# Exploring a nanobody interface with a FAS1 domain-containing protein

The target is a FAS1 domain-containing protein from Chlamydomonadales.

Target sequence: MATSVLSSAPMSWGSAAASAAGLDADLLNKISTVFVPSDDAIKAYVASSGVTTADLASGSGKTAVTAHVIPNKTLTSADFPSGSSTYETVAGSPLIVTNTGGQLTVSSGSITANVIQADISTGNATIFLIDRVLAPVA

Starting nanobody, numbered sequentially: QVQLVESGGGLVQAEGSLRLSCLVSGDIPDTFIIGWYRQAPGKQREFVARINSEDRTRYADSVRGRFTISKDNSKKTLYLQMGSLQPEDTAVYYCRLYSYPDYWGQGTQVTVSS

Computed backbone of the complex, before any changes:
């Protein structure tokens, strides 16, 4: 179920990126909240940065993928109060979720992404589709 | 809106200790990360330590084992206990609440003489 949801457009690149970094469906079957860049967001990132599949398999690629994951919490859009809330990611970096009048954005470092689709359930995890890559591969 | 006010800085001899405080006023979300940064003359502001709402901590390598971050939720205060201070620790120390936009204090000067 979780792998099938990620394999669907517009998230097919997110599934490929997780697989290339050595992260399997077990990550998404665990209790977590995951911010997945859309295929368009990943395409734009690749075009501007020159990142390759080999880069995704590197230590920097795993860090970039896991920086999109809040572990041990199945948070929905209703769980984010007005204003900012800040969470640790699997990568250890901070992730800031900002709720402004029901509109959600997510920030990591200097990068802020819009949530374009919320509350996609995999049973154990919640997926939020976002319009930018938050933690680019070095 | 949030305000952060640092205190406790001063002049101290090498190998000495100081405790910095950061008083937080205003509404803070239940899930947060707060920490300390420092800026030495002519250098970029650098991370020192942070603590989240569940008391998980992280330290820069240069201060691990010498500095301890803690907080008192009832007093809305973040602390940095600095031990074994060296001249290289001389900097303005800033409190930061990780938010969008970020909140920063005005800083407190720490000077370590040899």
């Amino acid at each position: 179920m979780a792998t099938s949801v990620l394999s669907s457009a517009p998230m097919s690149w997110g599934s490929a990126a997780a697989s290339a970094a050595g992260l399997d469906a077990d990550l998404l079957n665990k209790i977590s909240t995951v911010f997945v860049p859309s295929d368009d967001a990943i395409k734009a990132y690749v075009a501007s940065s020159g990142v390759t599949t080999a880069d995704l398999a590197s230590g920097s690629g795993k860090t970039a993928v896991t920086a999109h994951v809040i572990p041990n919490k199945t948070l929905t859009s209703a769980d984010f109060p007005s204003g900012s809330s800040t969470y640790e990611t699997v990568a250890g970096s901070p992730l800031i979720v900002t709720n402004t009048g029901g509109q959600l954005t997510v920030s990591s470092g200097s990068i802020t992404a819009n949530v374009i689709q919320a509350d996609i359930s995999t049973g154990n995890a919640t997926i939020f589709l976002i319009d930018r890559v938050l933690a680019p591969v070095a | 809106q949030v305000q952060l006010v640092e205190s406790g800085g001063g002049l101290v001899q090498a190998e000495g200790s100081l405790r910095l405080s950061c008083l937080v006023s205003g509404d803070i979300p239940d899930t947060f990360i707060i920490g300390w940064y420092r800026q030495a003359p002519g250098k970029q502001r650098e991370f020192v330590a942070r603590i989240n709402s569940e008391d998980r901590t992280r330290y820069a390598d240069s201060v691990r084992g010498r500095f301890t971050i803690s907080k008192d939720n009832s007093k809305k205060t973040l602390y940095l206990q600095m031990g074994s201070l060296q001249p290289e620790d001389t900097a303005v120390y800033y409190c930061r609440l990780y938010s969008y936009p970020d909140y920063w204090g005005q800083g407190t000067q720490v000077t370590v003489s040899s």

All structures and binding effects here are model predictions, and experiments might show something different.

## F32→L / Y98→V

Problem: What happens when aliphatic residues replace the binder's aromatic F32 in CDR1 and Y98 in CDR3?

Solution: The pair is predicted to destabilize the complex severely, leaving no reliable pose. In the parent sequence, F32 only grazes target T86, while Y98 hydrogen-bonds to T86 through its backbone and rests against target P94. Smaller side chains may leave this patch underfilled, but neither mutation can be blamed individually.

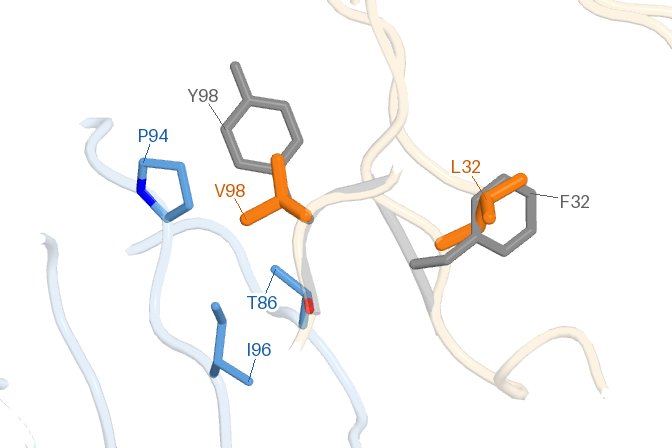
F32→L / Y98→V overlaid on the parent's pose near target T86, P94 and I96, with old side chains gray, new ones orange and target residues blue. Each close-up shows one of several predicted models, with close polar atoms joined by dashes; only those that persist from model to model count as bonds in the text.

## Y100→H

Problem: How does a smaller ring fare at CDR3 position 100?

Solution: The candidate is predicted to bind more tightly and becomes the parent sequence. Tyrosine makes a backbone hydrogen bond to target S84, whereas histidine here only brushes target S84, I96, T98, S107 and T112. The contacts do not explain the gain, though this largely polar patch may be a poor match for tyrosine.

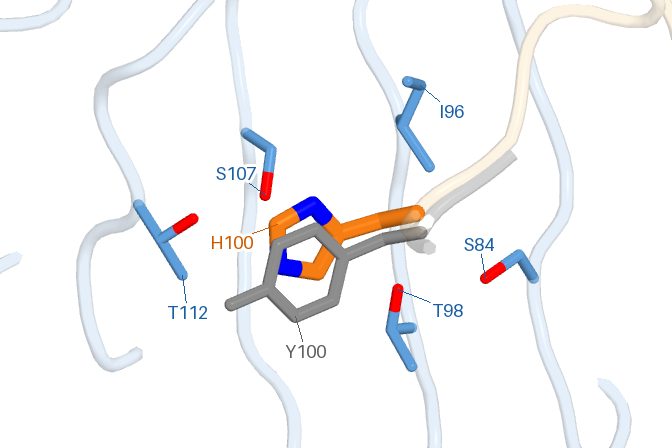
Y100→H beside target S84, I96, T98, S107 and T112.

## Y98→W

Problem: What does enlarging the ring at CDR3 position 98 do?

Solution: Weaker binding is predicted, so Y98 stays. Tryptophan keeps both the backbone hydrogen bond to target T86 and the packing against target P94. The same contacts leave the loss unexplained, although the broader ring may fit less comfortably.

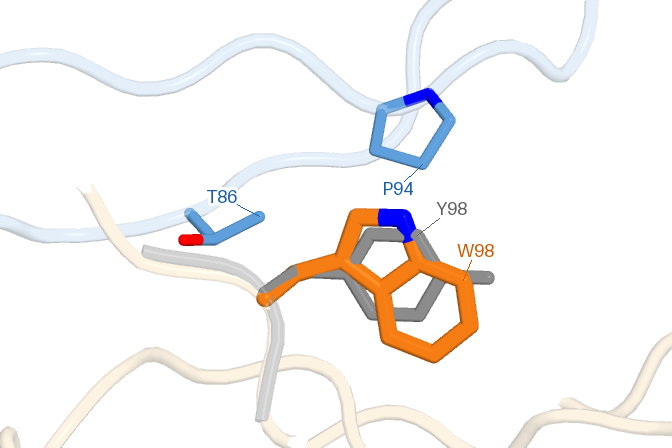
Y98→W with target T86 and P94.

## I33→Y

Problem: How does the complex respond to tyrosine at CDR1 position 33?

Solution: The mutation is predicted to be strongly destabilizing and is dropped. Isoleucine nestles against target T86, E88 and P94, while the tyrosine candidate cannot be placed with confidence. The space between these strand residues probably suits a compact hydrophobic group better than a long, rigid ring.

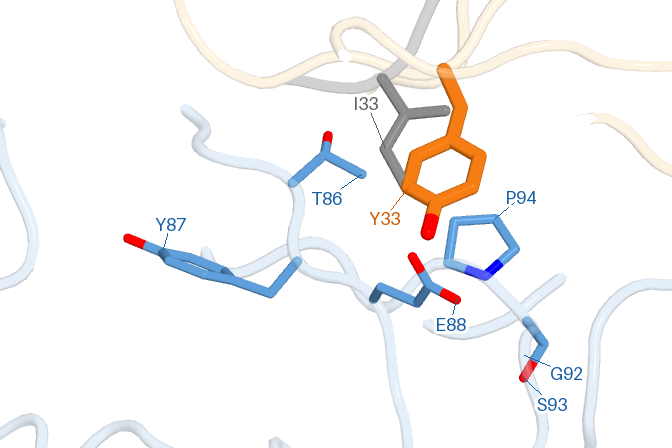
I33→Y near target T86, E88 and P94.

## T31→Y

Problem: What about tyrosine at CDR1 position 31?

Solution: This mutation is predicted to stabilize the complex and joins H100 in the parent sequence. Like threonine, tyrosine forms a backbone-to-backbone hydrogen bond with target T86 and lies against target Y87, but it also reaches target K73. A longer side chain with a polar tip may suit this spot better than a short, branched one.

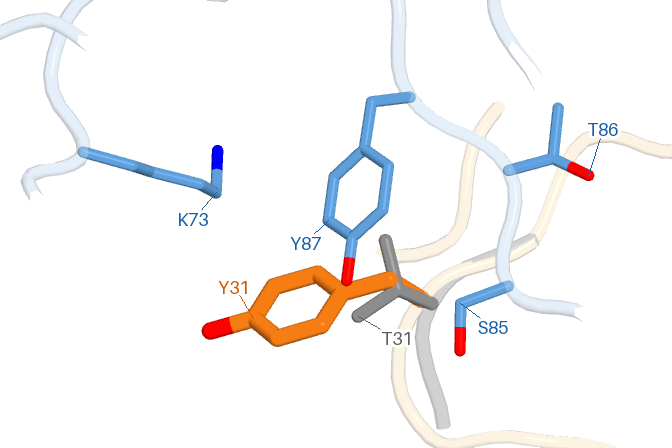
T31→Y alongside target K73, T86 and Y87.

## Y31→I / H100→Y

Problem: What follows from isoleucine at CDR1 position 31 together with a return to tyrosine at CDR3 position 100?

Solution: The candidate is predicted to bind much more weakly and is set aside. I31 retains the contacts with target T86 and Y87 but loses K73, and binder P29 loses its packing on target S85. H100, as modelled in the current parent, has a backbone hydrogen bond to target S84, which Y100 shares. Both mutations remove earlier gains, so both may contribute.

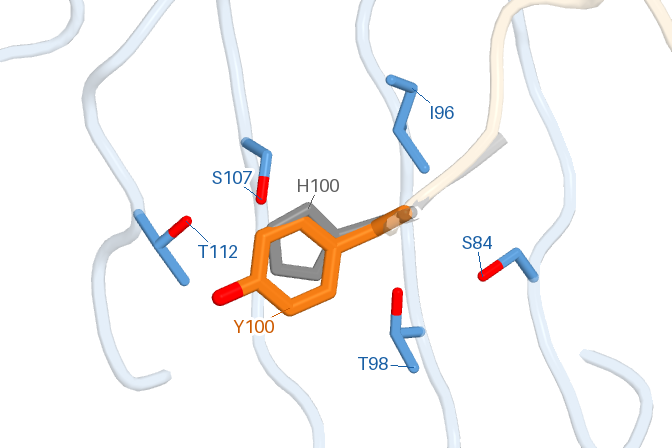
H100→Y near target S84, I96 and S107.

## Y98→W with Y31 present

Problem: How does tryptophan at CDR3 position 98 behave now that the parent carries Y31?

Solution: This time the predicted destabilization is large, and Y98 is again retained. Tyrosine packs against target T86 and P94 and bonds to T86 through its backbone, whereas the tryptophan candidate has no dependable pose. The size of a penalty can apparently depend on the rest of the binder.

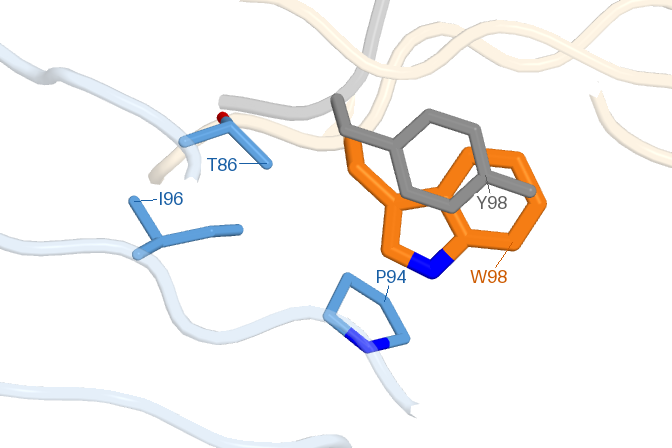
Y98→W beside target T86, P94 and I96.

## S99→G

Problem: What is the effect of removing the side chain at CDR3 position 99?

Solution: Far weaker binding is predicted, and S99 stays. Serine and glycine both make only glancing contact with target S84, T86 and I96, so contacts offer no explanation. Glycine's flexibility might loosen the backbone between binder Y98 and H100, which both hydrogen-bond to the target.

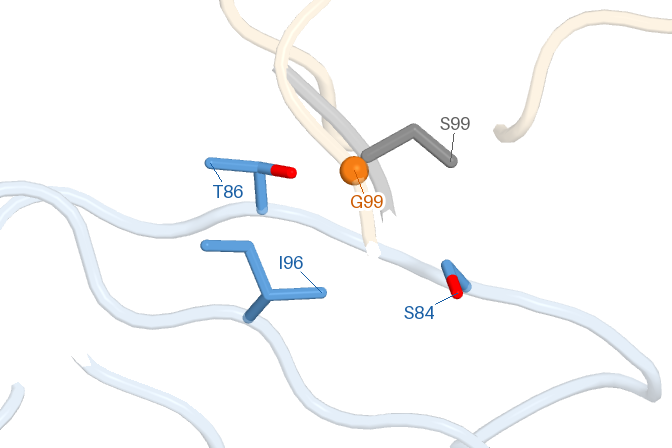
S99→G near target S84, T86 and I96.

## P29→L

Problem: What happens if leucine replaces the proline at CDR1 position 29?

Solution: The complex is predicted to be greatly destabilized, so the parent keeps P29. Proline sits against target S84 and S85, and with leucine the binding pose becomes uncertain. Proline's ring restricts the backbone and may hold CDR1 in shape, or leucine may simply be too bulky here.

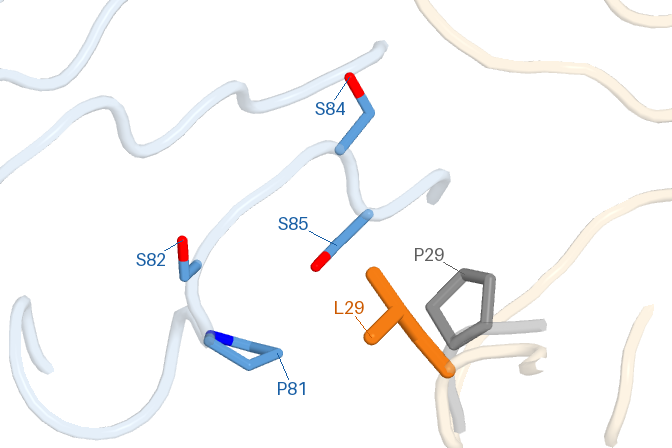
P29→L with target P81, S82, S84 and S85.

## R56→Y / H100→N

Problem: How do tyrosine at CDR2 position 56 and asparagine at CDR3 position 100 perform together?

Solution: This candidate is predicted to bind more weakly and is not kept. R56 forms a salt bridge with target E88, while Y56 finds no lasting contact. N100 preserves the backbone bond to target S84 and adds a hydrogen bond to target S107, and binder N52 now packs on E88. Losing the charge pair plausibly outweighs these additions, though the mutations are not separated.

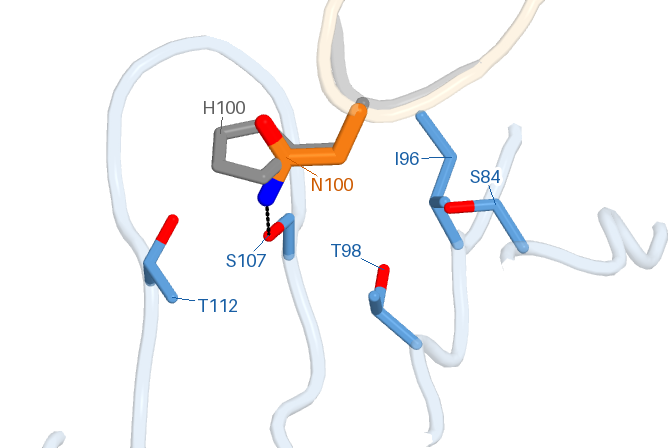
H100→N near target S84, T98 and S107.

## Y98→M / S99→W

Problem: What comes of placing methionine and tryptophan side by side in CDR3?

Solution: The prediction is a sharply destabilized complex with no trustworthy pose, and the parent stands. Methionine removes the ring that packs against target T86 and P94. Tryptophan adds bulk where serine only skims target S84, T86 and I96. Either change could disrupt the fit.

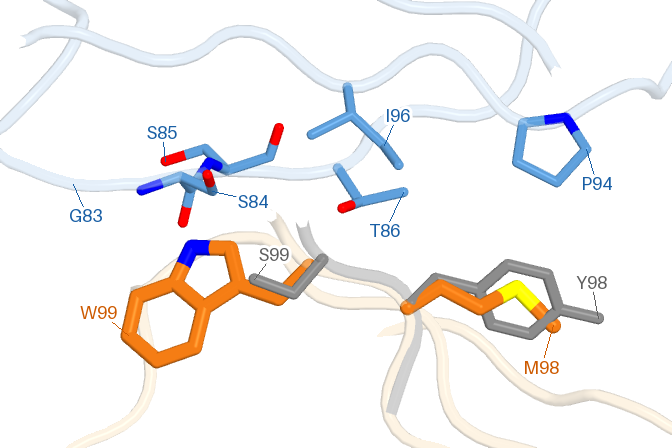
Y98→M / S99→W overlaid on the parent's pose near target S84, T86, P94 and I96.

## T57→A / H100→R

Problem: What results from alanine at CDR2 position 57 and arginine at CDR3 position 100?

Solution: Tighter binding is predicted, and both mutations enter the parent sequence. R100 keeps the backbone bond to target S84, packs on target I96 and hydrogen-bonds to the backbone of target G109. Arginine suits such a site by combining a long hydrocarbon stem with a hydrogen-donating tip. Binder R56 also gains packing on target E88, and binder S99 a hydrogen bond to S84. Position 57 has no persistent target contact before or after, but an indirect contribution cannot be excluded.

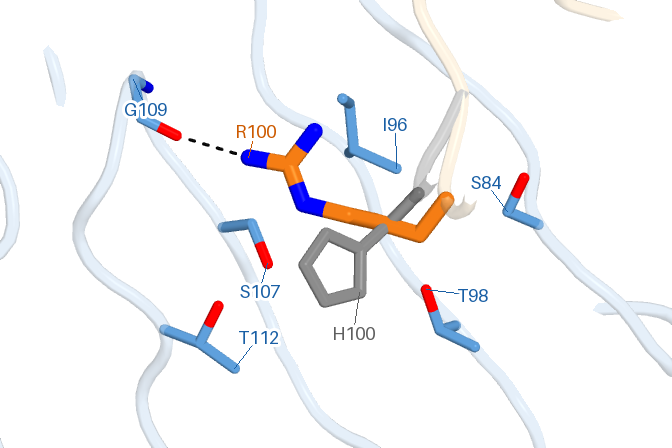
H100→R with target S84, I96 and G109.

## R56→H / S99→Y

Problem: How do rings at CDR2 position 56 and CDR3 position 99 affect the complex?

Solution: They are predicted to destabilize it and are discarded. H56 loses arginine's packing and salt bridge with target E88. Y99 trades serine's hydrogen bond to target S84 for one to that residue's backbone and packs on target G83 and S84, while binder Y98 gains packing on target T86. Histidine, shorter and mostly uncharged, is a plausible cause, although Y99 may share responsibility.

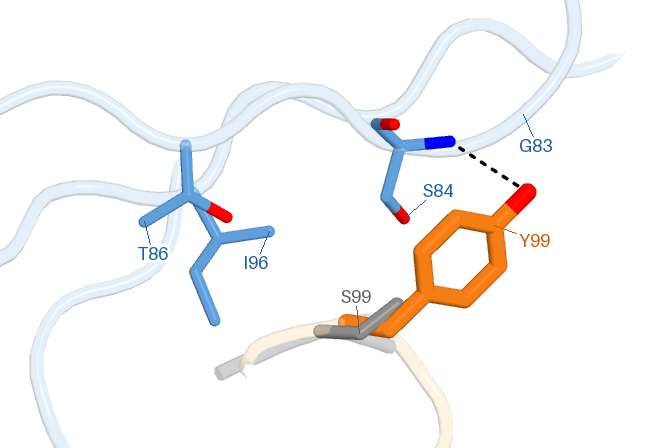
S99→Y beside target G83, S84 and T86.

## R56→K

Problem: What does exchanging arginine for lysine do at CDR2 position 56?

Solution: Predicted binding is essentially unchanged, and the parent keeps R56. Lysine reproduces the packing and salt bridge with target E88, although binder N52 loses its hydrogen bond to E88. Together with the tyrosine and histidine candidates, this suggests that a long, positive side chain is what counts.

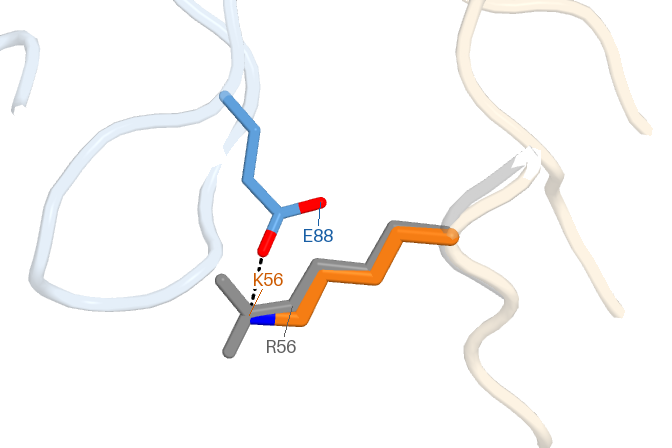
R56→K next to target E88.

## Y31→Q

Problem: How does glutamine compare with tyrosine at CDR1 position 31?

Solution: The candidate is predicted to bind about as tightly, and Y31 remains. Glutamine maintains the backbone pairing with target T86 and the packing on target Y87. Contact with target K73 disappears, as does the bond from binder N52 to target E88. Neither the ring nor its K73 contact therefore seems essential.

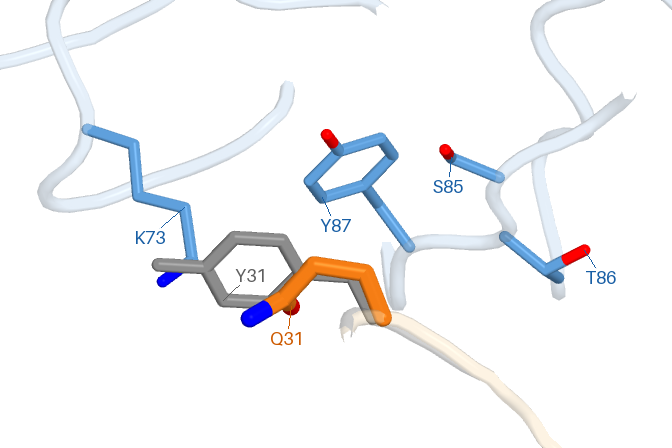
Y31→Q with target K73, T86 and Y87.

## What the target wants from a binder

The best design carries T31→Y / T57→A / Y100→R. It has a confidently modelled interface and is predicted to bind far more tightly than the starting nanobody.

Final sequence: QVQLVESGGGLVQAEGSLRLSCLVSGDIPDYFIIGWYRQAPGKQREFVARINSEDRARYADSVRGRFTISKDNSKKTLYLQMGSLQPEDTAVYYCRLYSRPDYWGQGTQVTVSS

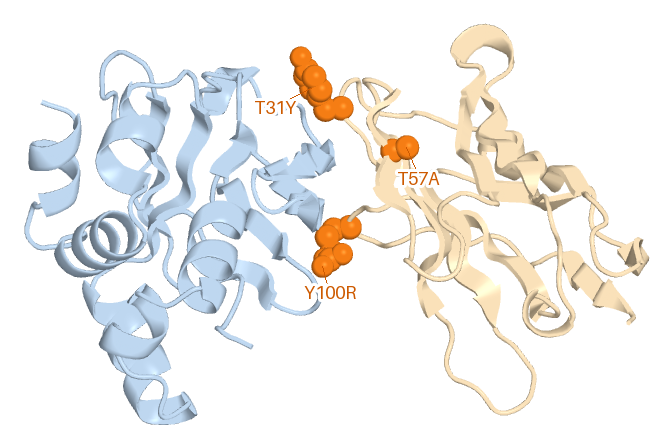
The final complex, with the target pale blue, the binder pale orange and side chains that differ from the start as orange spheres.

The predictions favor a binder that follows the target strand from S84 to E88, with the backbones of binder residues 31, 32 and 98 bonding to T86 and that of residue 100 to S84. Around these bonds, they favor proline at binder position 29, a long, polar-tipped tyrosine or glutamine at 31, compact isoleucine at 33, tyrosine at 98 and serine at 99. At 100, histidine outperforms tyrosine, and arginine, tested only alongside A57, features in the best design.

CDR2 supplies complementary charge. Arginine or lysine at binder position 56 pairs with target E88, as does binder R58, while binder E54 meets target K73 and binder R50 contacts target G92 and P94.

The predictions argue against leucine at 29, tyrosine at 33, tryptophan at 98 and glycine at 99. On the less direct evidence of paired mutations, they also disfavor removing the ring at 98 or the positive charge at 56.